Researcher: The surface this antibody Fv covers is a patch of strands, loops and a neighboring helix on a bacterial carbon monoxide dehydrogenase, possibly a single domain of it.

The target sequence is: MIKINEQFDVPFAGPCVVWDLLSDPRAVVGCVPGAALGEEHEDGTFDGTLTVKFGPTKVTFRAKIKLALDQAAMAGSVSARGKDNQGGTRFRATMSFKVMEQTEPPGSKVLIEGENEISGKLAGLVESGAKIVIKRTTAEFAENLAARCAGASA

The starting design is: VH: QVQLVQSGAEVKKPGSSVKVSCKASGGNFSTQSTHWVRQAPGQGLEWMGGILPAYRYTDYNQRFKGRVTITADESTSTAYMELSSLRSEDTAVYYCARDIELEGGELVLAYWGQGTLVTVSS VL: DIVMTQTPLSLSVTPGQPASISCRSSQSPSMDDTDTLLHWYLQKPGQSPQLLIYFLSNRFSGVPDRFSGSGSGTDFTLKISRVEAEDVGVYYCMQTFKGRGTFGQGTKLEIK

Computed backbone of the complex, before any changes:
């Protein structure tokens, strides 16, 4: 079990601007390094891929993704399940996020919580590298999100 | 139709090394992992480690880490297990085995080689 | 490491009678209450091991339907409804949680 508890600030962007971006799956994917979003299916799920580097090893995960949004709470949840391209691992993930107004620094704060279950032949590799990958990915996501919010606010 | 053919029996002195080969035919060598399992005389089975060539990824039973090295040559569809610093208690039959490719990439050893007897004696 | 304990270690059975072999794990080899990563192997005298059951209860190709696997949590059972002479050998359970395997110590089945 890999737990995620991350938070970051989005300075000088109001919660509504941040929410508009986080509630749009295609905008979110644009902020995640190595991610691509595929087709939306009739049941409301999406295909997606994420490529992550664990040291010298590059793993591409293919997933089916379900998104649930609560605009009134400015919160959402993502559930995903999938496997890597080459038969090394399987995963299930749940993530939730919430946007809140913040005054210091002025703007917004985003909270992210999640749990990930990894199984298969690569589980040891993925678990050992996950903390560093999550921190790096969260930092890059926050930077990319902030840049998009700055463009939208302008 | 997966077949695994191992190299022949070996007699080794304590302190030396042994390298056992496992040539695969059928299936997909790159995406199906190859594992090594040993069995000392009159004893049970012990997983030693495995390799998934597509990811250049190896994992080892901690009991053997530092003494066992598992490699693969995709051009010949051959996996290798090398055990160093041999002791008399390393006398065993060494099996290679290959997983069945299943959804989720789980380790299920469906195909087995014939075994290679390694005898360590003075 | 997950420790696998088999009972009994030896079993003598009259042909045509049922047999039951137990396997207990030190922690559950399951992912999110879905798949149980527990497998059963048979090693006949003088042969390499062969896969019988994977993911708790699925018979591998060519395995007779008199073999069945079941269990939950940390307790697992292999059953043979009617033992035949060809079933002689040593039975091993194996867990593969997170891609790392551990075998039980084996159960030798003999014919009376």
């Amino acid at each position: 079990m890999i737990k995620i508890n991350e938070q970051f600030d989005v300075p000088f962007a109001g919660p509504c601007v941040v929410w508009d971006l986080l509630s749009d799956p295609r905008a979110v994917v644009g902020c995640v390094p190595g991610a691509a979003l595929g087709e939306e299916h009739e049941d409301g799920t999406f295909d997606g891929t994420l490529t992550v580097k664990f040291g010298p090893t590059k793993v591409t995960f293919r997933a089916k993704i379900k998104l649930a949004l609560d605009q009134a709470a400015m919160a959402g949840s993502v559930s995903a399940r999938g496997k890597d391209n080459q038969g090394g691992t399987r995963f299930r993930a749940t993530m939730s996020f919430k946007v809140m107004e913040q005054t210091e620094p002025p703007g917004s704060k985003v909270l992210i919580e999640g749990e990930n279950e990894i199984s298969g032949k690569l589980a040891g590799l993925v678990e050992s590298g996950a903390k560093i990958v999550i921190k790096r990915t969260t930092a890059e996501f926050a930077e990319n999100l902030a840049a998009r919010c700055a463009g939208a606010s302008a | 139709q997966v077949q695994l053919v191992q190299s022949g029996a070996e007699v080794k002195k304590p302190g030396s090394s042994v390298k056992v080969s496992c040539k695969a035919s059928g299936g997909n060598f790159s995406t199906q992992s190859t594992h090594w399992v040993r069995q000392a005389p009159g004893q049970g089975l012990e997983w030693m480690g495995g390799i998934l060539p597509a990811y250049r990824y190896t994992d080892y039973n901690q009991r053997f880490k530092g003494r066992v090295t598992i490699t693969a040559d995709e051009s010949t569809s051959t996996a290798y297990m090398e055990l160093s610093s041999l002791r008399s208690e390393d006398t065993a039959v060494y099996y290679c085995a290959r997983d069945i490719e299943l959804e989720g990439g789980e380790l299920v050893l469906a195909y087995w080689g014939q075994g290679t007897l390694v005898t360590v004696s003075s | 490491d997950i420790v696998m304990t088999q009972t009994p270690l030896s079993l003598s059975v009259t042909p045509g009678q049922p047999a039951s072999i137990s396997c207990r794990s030190s922690q559950s080899p399951s992912m999110d209450d879905t798949d149980t990563l527990l497998h059963w192997y048979l090693q006949k005298p003088g042969q390499s091991p062969q896969l019988l059951i994977y993911f708790l209860s699925n018979r591998f190709s060519g395995v007779p339907d008199r073999f069945s696997g079941s269990g939950s949590g940390t307790d697992f059972t292999l059953k043979i409804s009617r033992v035949e002479a060809e079933d002689v050998g040593v039975y091993y359970c194996m867990q593969t949680f997170k891609g790392r395997g551990t075998f039980g110590q084996g159960t030798k089945l003999e014919i009376k």

How do they meet?

Modeller: With each chain numbered sequentially, not by an antibody scheme, the heavy chain lies over target Gln86, Lys121 and Leu122, while the light chain reaches target Arg92, Glu117 and Glu127. Both contact target Arg90. All structures and outcomes here come from computation, not from laboratory measurement. Each round is compared with the reference, the best design so far.

Researcher: Round 1 is light-chain G99H, in CDR-L3. What happens?

Modeller: The calculation disfavors it. Light-chain Gly99 makes a backbone-to-backbone hydrogen bond with target Gly120, an approach that may leave little room for a ring. The histidine variant has no reliable predicted pose, so crowding is only an inference.

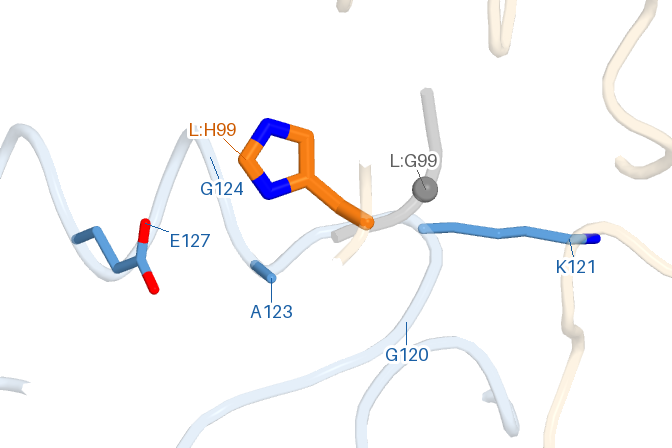
Light-chain G99H near target Gly120 and Lys121, with the old side chain gray, the new one orange and target residues blue. Dashes in these pictures mark polar contacts in a single prediction; the description keeps to bonds found in a majority of the models.

Researcher: Round 2 combines heavy-chain Y57T and D99T with light-chain D35I. How does it fare?

Modeller: The modelled interface deteriorates. In the reference, heavy-chain Tyr57 rests against target Leu122 and Leu125, heavy-chain Asp99 forms a salt bridge with target Lys121, and light-chain Asp35 forms one with target Arg90. The replacements remove an aromatic surface and both negative charges. Their own contacts are uncertain, and no single substitution can be blamed.

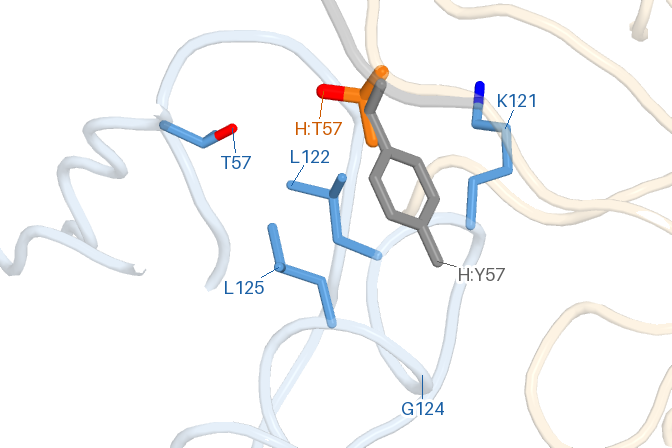
Heavy-chain Y57T, overlaid on the reference pose, near target Leu122 and Leu125.

Researcher: What about round 3, heavy-chain A54D with light-chain M31Q and K98Y?

Modeller: That set is disfavored. Heavy-chain Ala54 touches target Gln86, light-chain Met31 lies across target Phe91, Arg92, Glu117 and Ser119, and light-chain Lys98 contacts target Ala123 and pairs with Glu127. Tyrosine cannot keep that charge pair, which is one possible cost, but the variant cannot be placed reliably enough to say more.

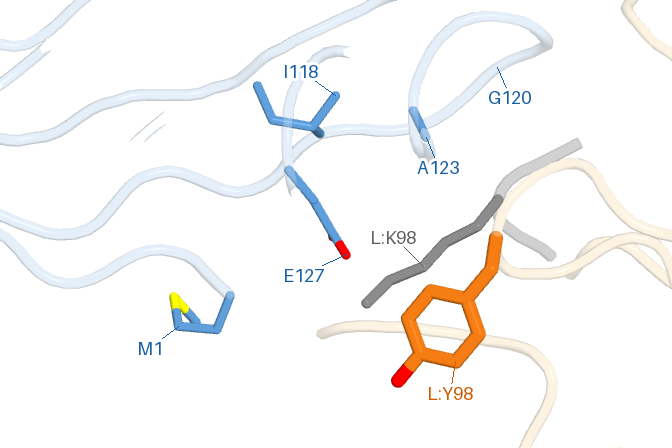
Light-chain K98Y, overlaid on the reference pose, near target Ala123 and Glu127.

Researcher: Round 4 makes heavy-chain Y55R, Y57W and D99P. What is the result?

Modeller: The modelled interface worsens. Heavy-chain Tyr55, in CDR-H2, nestles among target Thr57, Val59, Asp84, Gln86 and Leu122, hydrogen-bonding to Asp84 and the Gln86 backbone. Arginine may fit this partly nonpolar site poorly, tryptophan adds bulk beside the target leucines, and proline cannot pair with target Lys121. Without a trustworthy pose, any of these could be responsible.

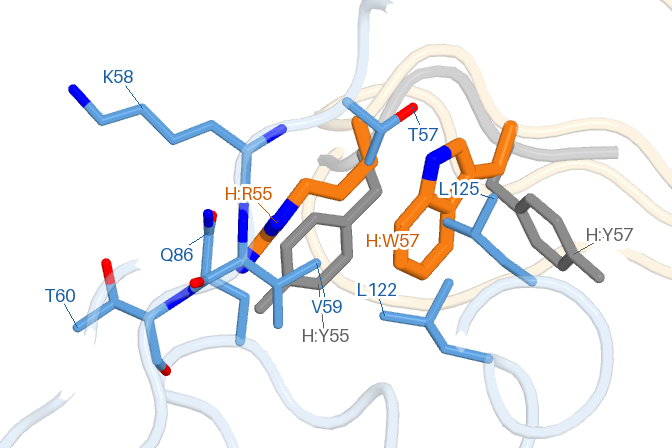
Heavy-chain Y55R and Y57W, overlaid on the reference pose, near target Val59, Gln86, Leu122 and Leu125.

Researcher: And light-chain G99V, in round 5?

Modeller: It is disfavored by the calculation, and its contacts are unresolved. Valine and histidine differ chemically, yet both lose to glycine. That suggests the backbone contact with target Gly120 depends on glycine's small size or conformational freedom.

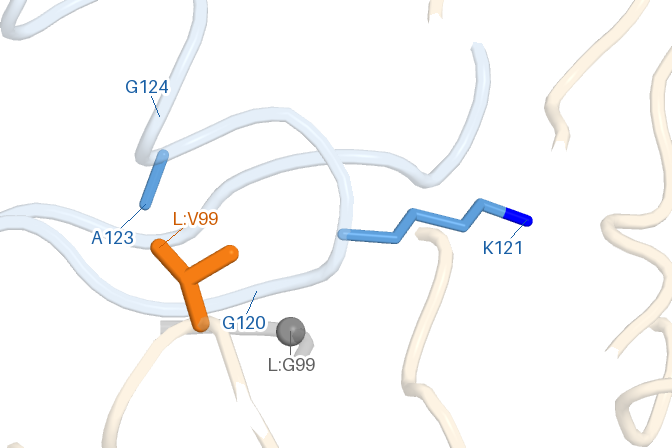
Light-chain G99V near target Gly120, Lys121 and Ala123.

Researcher: Round 6 is heavy-chain S33R, in CDR-H1. How does that compare?

Modeller: The modelled interface deteriorates. Heavy-chain Ser33 sits against target Lys121. Arginine's placement is uncertain, but it would plausibly bring both bulk and a repelling positive charge to that lysine.

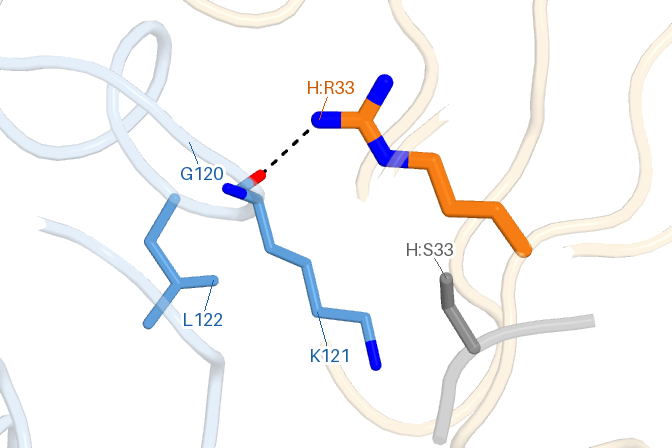
Heavy-chain S33R near target Gly120, Lys121 and Leu122.

Researcher: What does heavy-chain G105D, in CDR-H3, do in round 7?

Modeller: The calculation goes against it. The backbone of heavy-chain Gly105 hydrogen-bonds to that of target Lys121. An acid near a lysine sounds attractive, but no dependable pose emerges, perhaps because a side chain here disturbs the close backbone approach.

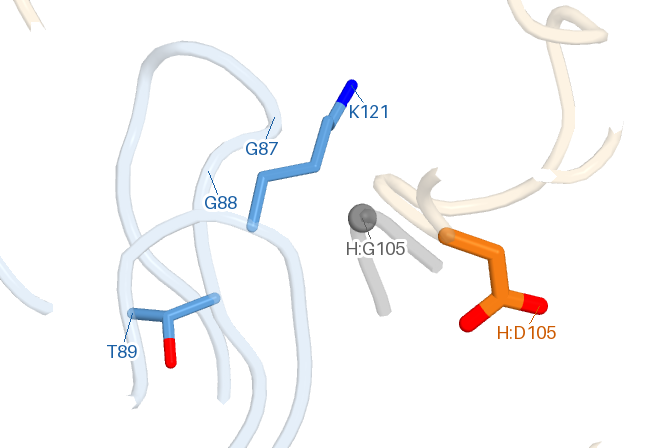
Heavy-chain G105D, overlaid on the reference pose, near target Gly88, Thr89 and Lys121.

Researcher: Round 8 tries light-chain K98H. What follows?

Modeller: This substitution is disfavored. Lysine reaches past target Ala123 to form its salt bridge with target Glu127. Histidine is shorter and mostly neutral, so, like the earlier tyrosine, it probably cannot supply that pairing, although its contacts remain undetermined.

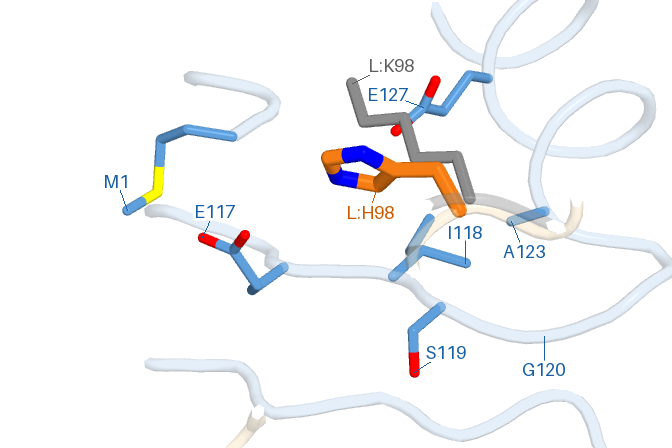
Light-chain K98H near target Ile118, Ala123 and Glu127.

Researcher: Round 9 brings heavy-chain Y55M, G105Y and E106S together. How do they do?

Modeller: The modelled interface deteriorates. Heavy-chain Glu106 forms a salt bridge with target Arg90 and hydrogen-bonds to target Ser119 and the Gly120 backbone, and serine lacks its reach and charge. The other substitutions remove the ring and hydroxyl of heavy-chain Tyr55 and put bulk where glycine meets target Lys121. The new pose is uncertain, and these costs cannot be separated.

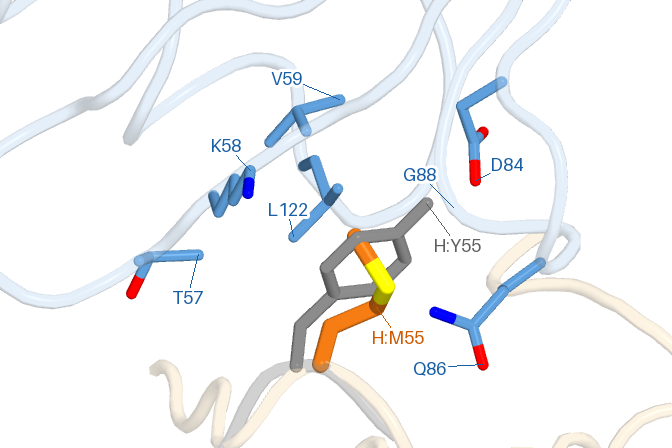
Heavy-chain Y55M, overlaid on the reference pose, near target Val59, Asp84 and Gln86.

Researcher: Round 10 is heavy-chain L102N, in CDR-H3. What happens?

Modeller: It is strongly favored by the calculation and becomes the reference. Neither leucine nor asparagine here keeps a consistent contact with the target, so direct contacts do not explain the result. Elsewhere, heavy-chain Leu107 now leans on target Lys121, and light-chain Asp33 gains a salt bridge with target Arg92. Asparagine may help the loop settle differently, but that is conjecture.

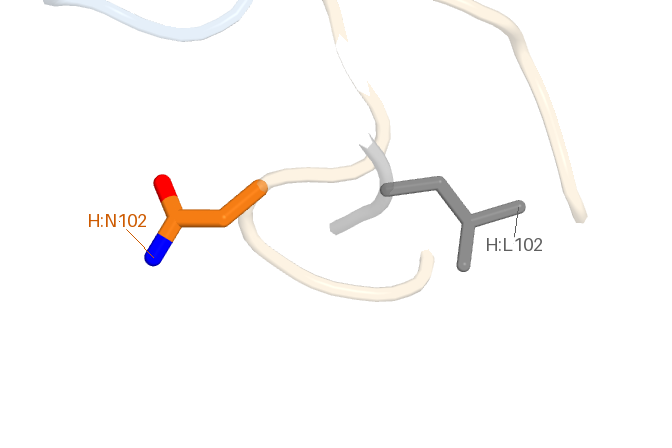
Heavy-chain L102N, with no target residue near enough to draw.

Researcher: With heavy-chain Asn102 carried forward, round 11 adds heavy-chain S33W and G105Y and light-chain D33Y. What is the outcome?

Modeller: The modelled interface deteriorates sharply. Heavy-chain Ser33 and Gly105 both meet target Lys121, where large rings may not fit, and light-chain Asp33 gives up the charge that pairs with target Arg92. The variant has no reliable placement, and the loss belongs to the set as a whole.

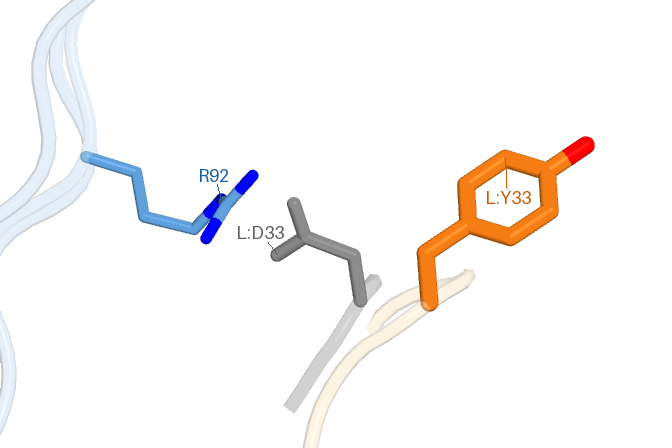
Light-chain D33Y, overlaid on the reference pose, near target Arg92.

Researcher: Round 12 applies heavy-chain G105D to this reference. How does it fare here?

Modeller: It is strongly disfavored. The glycine backbone hydrogen-bonds to target Lys121 here too, while aspartate's contacts are again unclear. Losing in both backgrounds supports the idea that this position has little tolerance for a side chain.

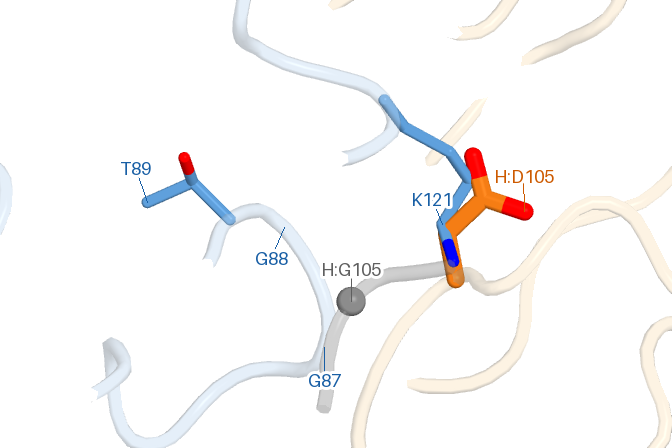
Heavy-chain G105D, overlaid on the reference pose, beside target Gly87, Gly88, Thr89 and Lys121.

Researcher: And round 13, with heavy-chain A54K, N102L and G105D?

Modeller: The calculation disfavors it by a wide margin. A long, charged lysine replaces the alanine against target Gln86, the favored asparagine is undone, and the glycine at target Lys121 is lost. No clear pose results. G105D alone already causes a large drop, so this says little about A54K.

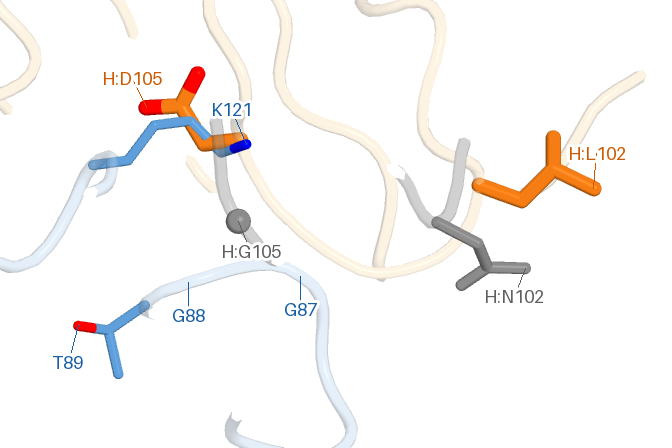
Heavy-chain G105D and N102L, overlaid on the reference pose, with target Gly88, Thr89 and Lys121.

Researcher: Round 14 is light-chain L56A, in CDR-L2. What does it do?

Modeller: The modelled interface is essentially unchanged, and the reference stays. Neither side chain engages the target persistently, which fits the indifference to trimming it.

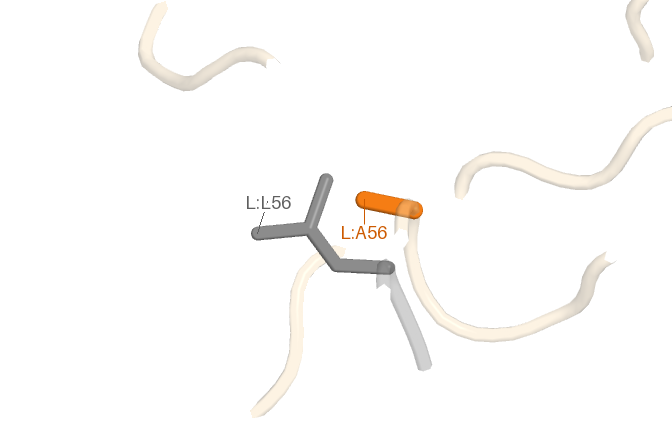
Light-chain L56A, with no target residue near enough to draw.

Researcher: How about heavy-chain S30R, in CDR-H1, for round 15?

Modeller: It comes out about level and is not kept. Neither serine nor arginine holds a stable contact with the target. Light-chain Met31 and Asp32 pick up contacts with target Arg92, without an evident net benefit.

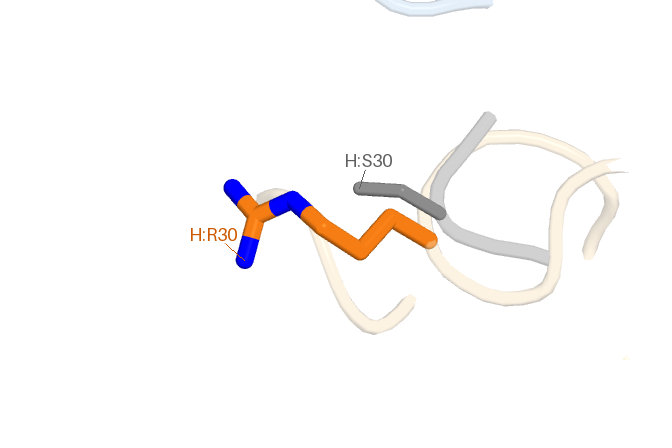
Heavy-chain S30R, with no target residue within drawing range.

Researcher: Round 16 makes light-chain M31H, in CDR-L1. What is the result?

Modeller: The calculation has no clear preference, so methionine stays. In the reference, light-chain Met31 lies against target Glu117 and Ser119. Histidine keeps those contacts and adds a hydrogen bond to Glu117, whose benefit may be offset by the cost of taking polar groups out of water.

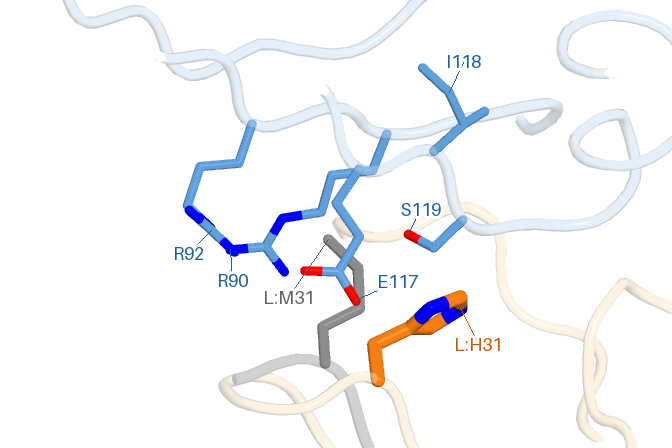
Light-chain M31H near target Arg92, Glu117 and Ser119.

Researcher: Round 17 combines heavy-chain S30R with light-chain M31F and L56A. How does it compare?

Modeller: The modelled interface improves, and all three substitutions enter the reference. Light-chain Phe31 keeps methionine's contacts with target Glu117 and Ser119 and extends over Arg90, Phe91 and Arg92. Heavy-chain Arg30 only grazes target Gln86, and light-chain Ala56 has no lasting contact.

Elsewhere, light-chain Asp32 gains a salt bridge with target Arg81 and contact with Arg92, and light-chain Lys98 hydrogen-bonds to the target Ile118 backbone. Light-chain Asp33 loses its salt bridge with target Arg92. A flat ring covering the strands is a plausible cause of the gain, since the other substitutions are neutral singly, but M31F is never tested alone and a joint effect remains possible.

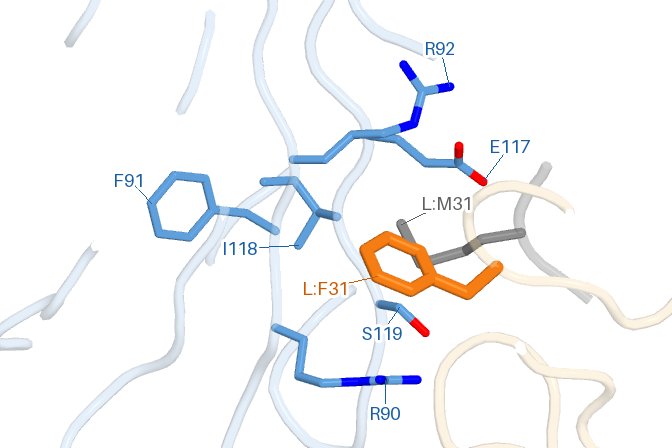
Light-chain M31F near target Arg90, Phe91, Arg92, Glu117 and Ser119.

Researcher: Which design ranks highest overall?

Modeller: The one from round 17, carrying heavy-chain S30R and L102N and light-chain M31F and L56A. The calculation strongly favors it over the start, although confidence in its predicted interface is moderate and real binding is unknown.

Its sequence is: VH: QVQLVQSGAEVKKPGSSVKVSCKASGGNFRTQSTHWVRQAPGQGLEWMGGILPAYRYTDYNQRFKGRVTITADESTSTAYMELSSLRSEDTAVYYCARDIENEGGELVLAYWGQGTLVTVSS VL: DIVMTQTPLSLSVTPGQPASISCRSSQSPSFDDTDTLLHWYLQKPGQSPQLLIYFASNRFSGVPDRFSGSGSGTDFTLKISRVEAEDVGVYYCMQTFKGRGTFGQGTKLEIK

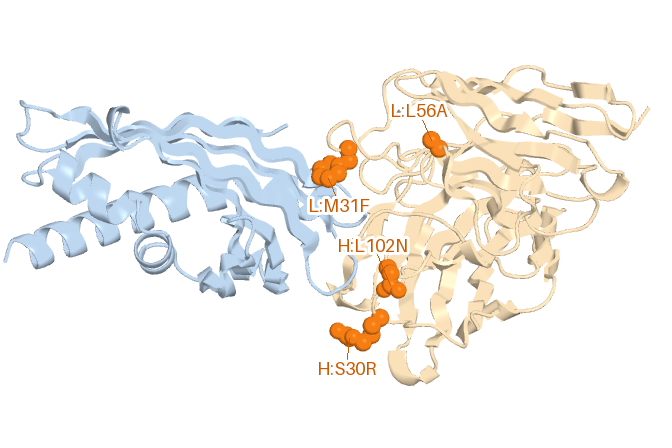
The whole final complex, with the target pale blue, the binder pale orange and side chains that differ from the start as orange spheres.

Researcher: What does this target want from a binder?

Modeller: The predictions favor a close backbone approach to the target's Gly120 and Lys121 loop, with glycine at light-chain 99 and heavy-chain 105 and a small residue at heavy-chain 33. Around it they favor complementary charges: light-chain Lys98 for target Glu127, heavy-chain Asp99 for target Lys121, and heavy-chain Glu106 and light-chain Asp35 for target Arg90. Aromatic rings cover the flanks, with heavy-chain Tyr55 and Tyr57 around target Leu122 and light-chain Phe31 on the strands. Support for those acids and rings comes from modelled contacts and combined substitutions, so it is less specific.

The predictions also strongly prefer asparagine to leucine at heavy-chain 102, despite its lack of a consistent target contact. They argue against replacing either glycine, crowding target Lys121 with bulky or positive side chains, and removing the charges that pair with target Arg90, Lys121 and Glu127.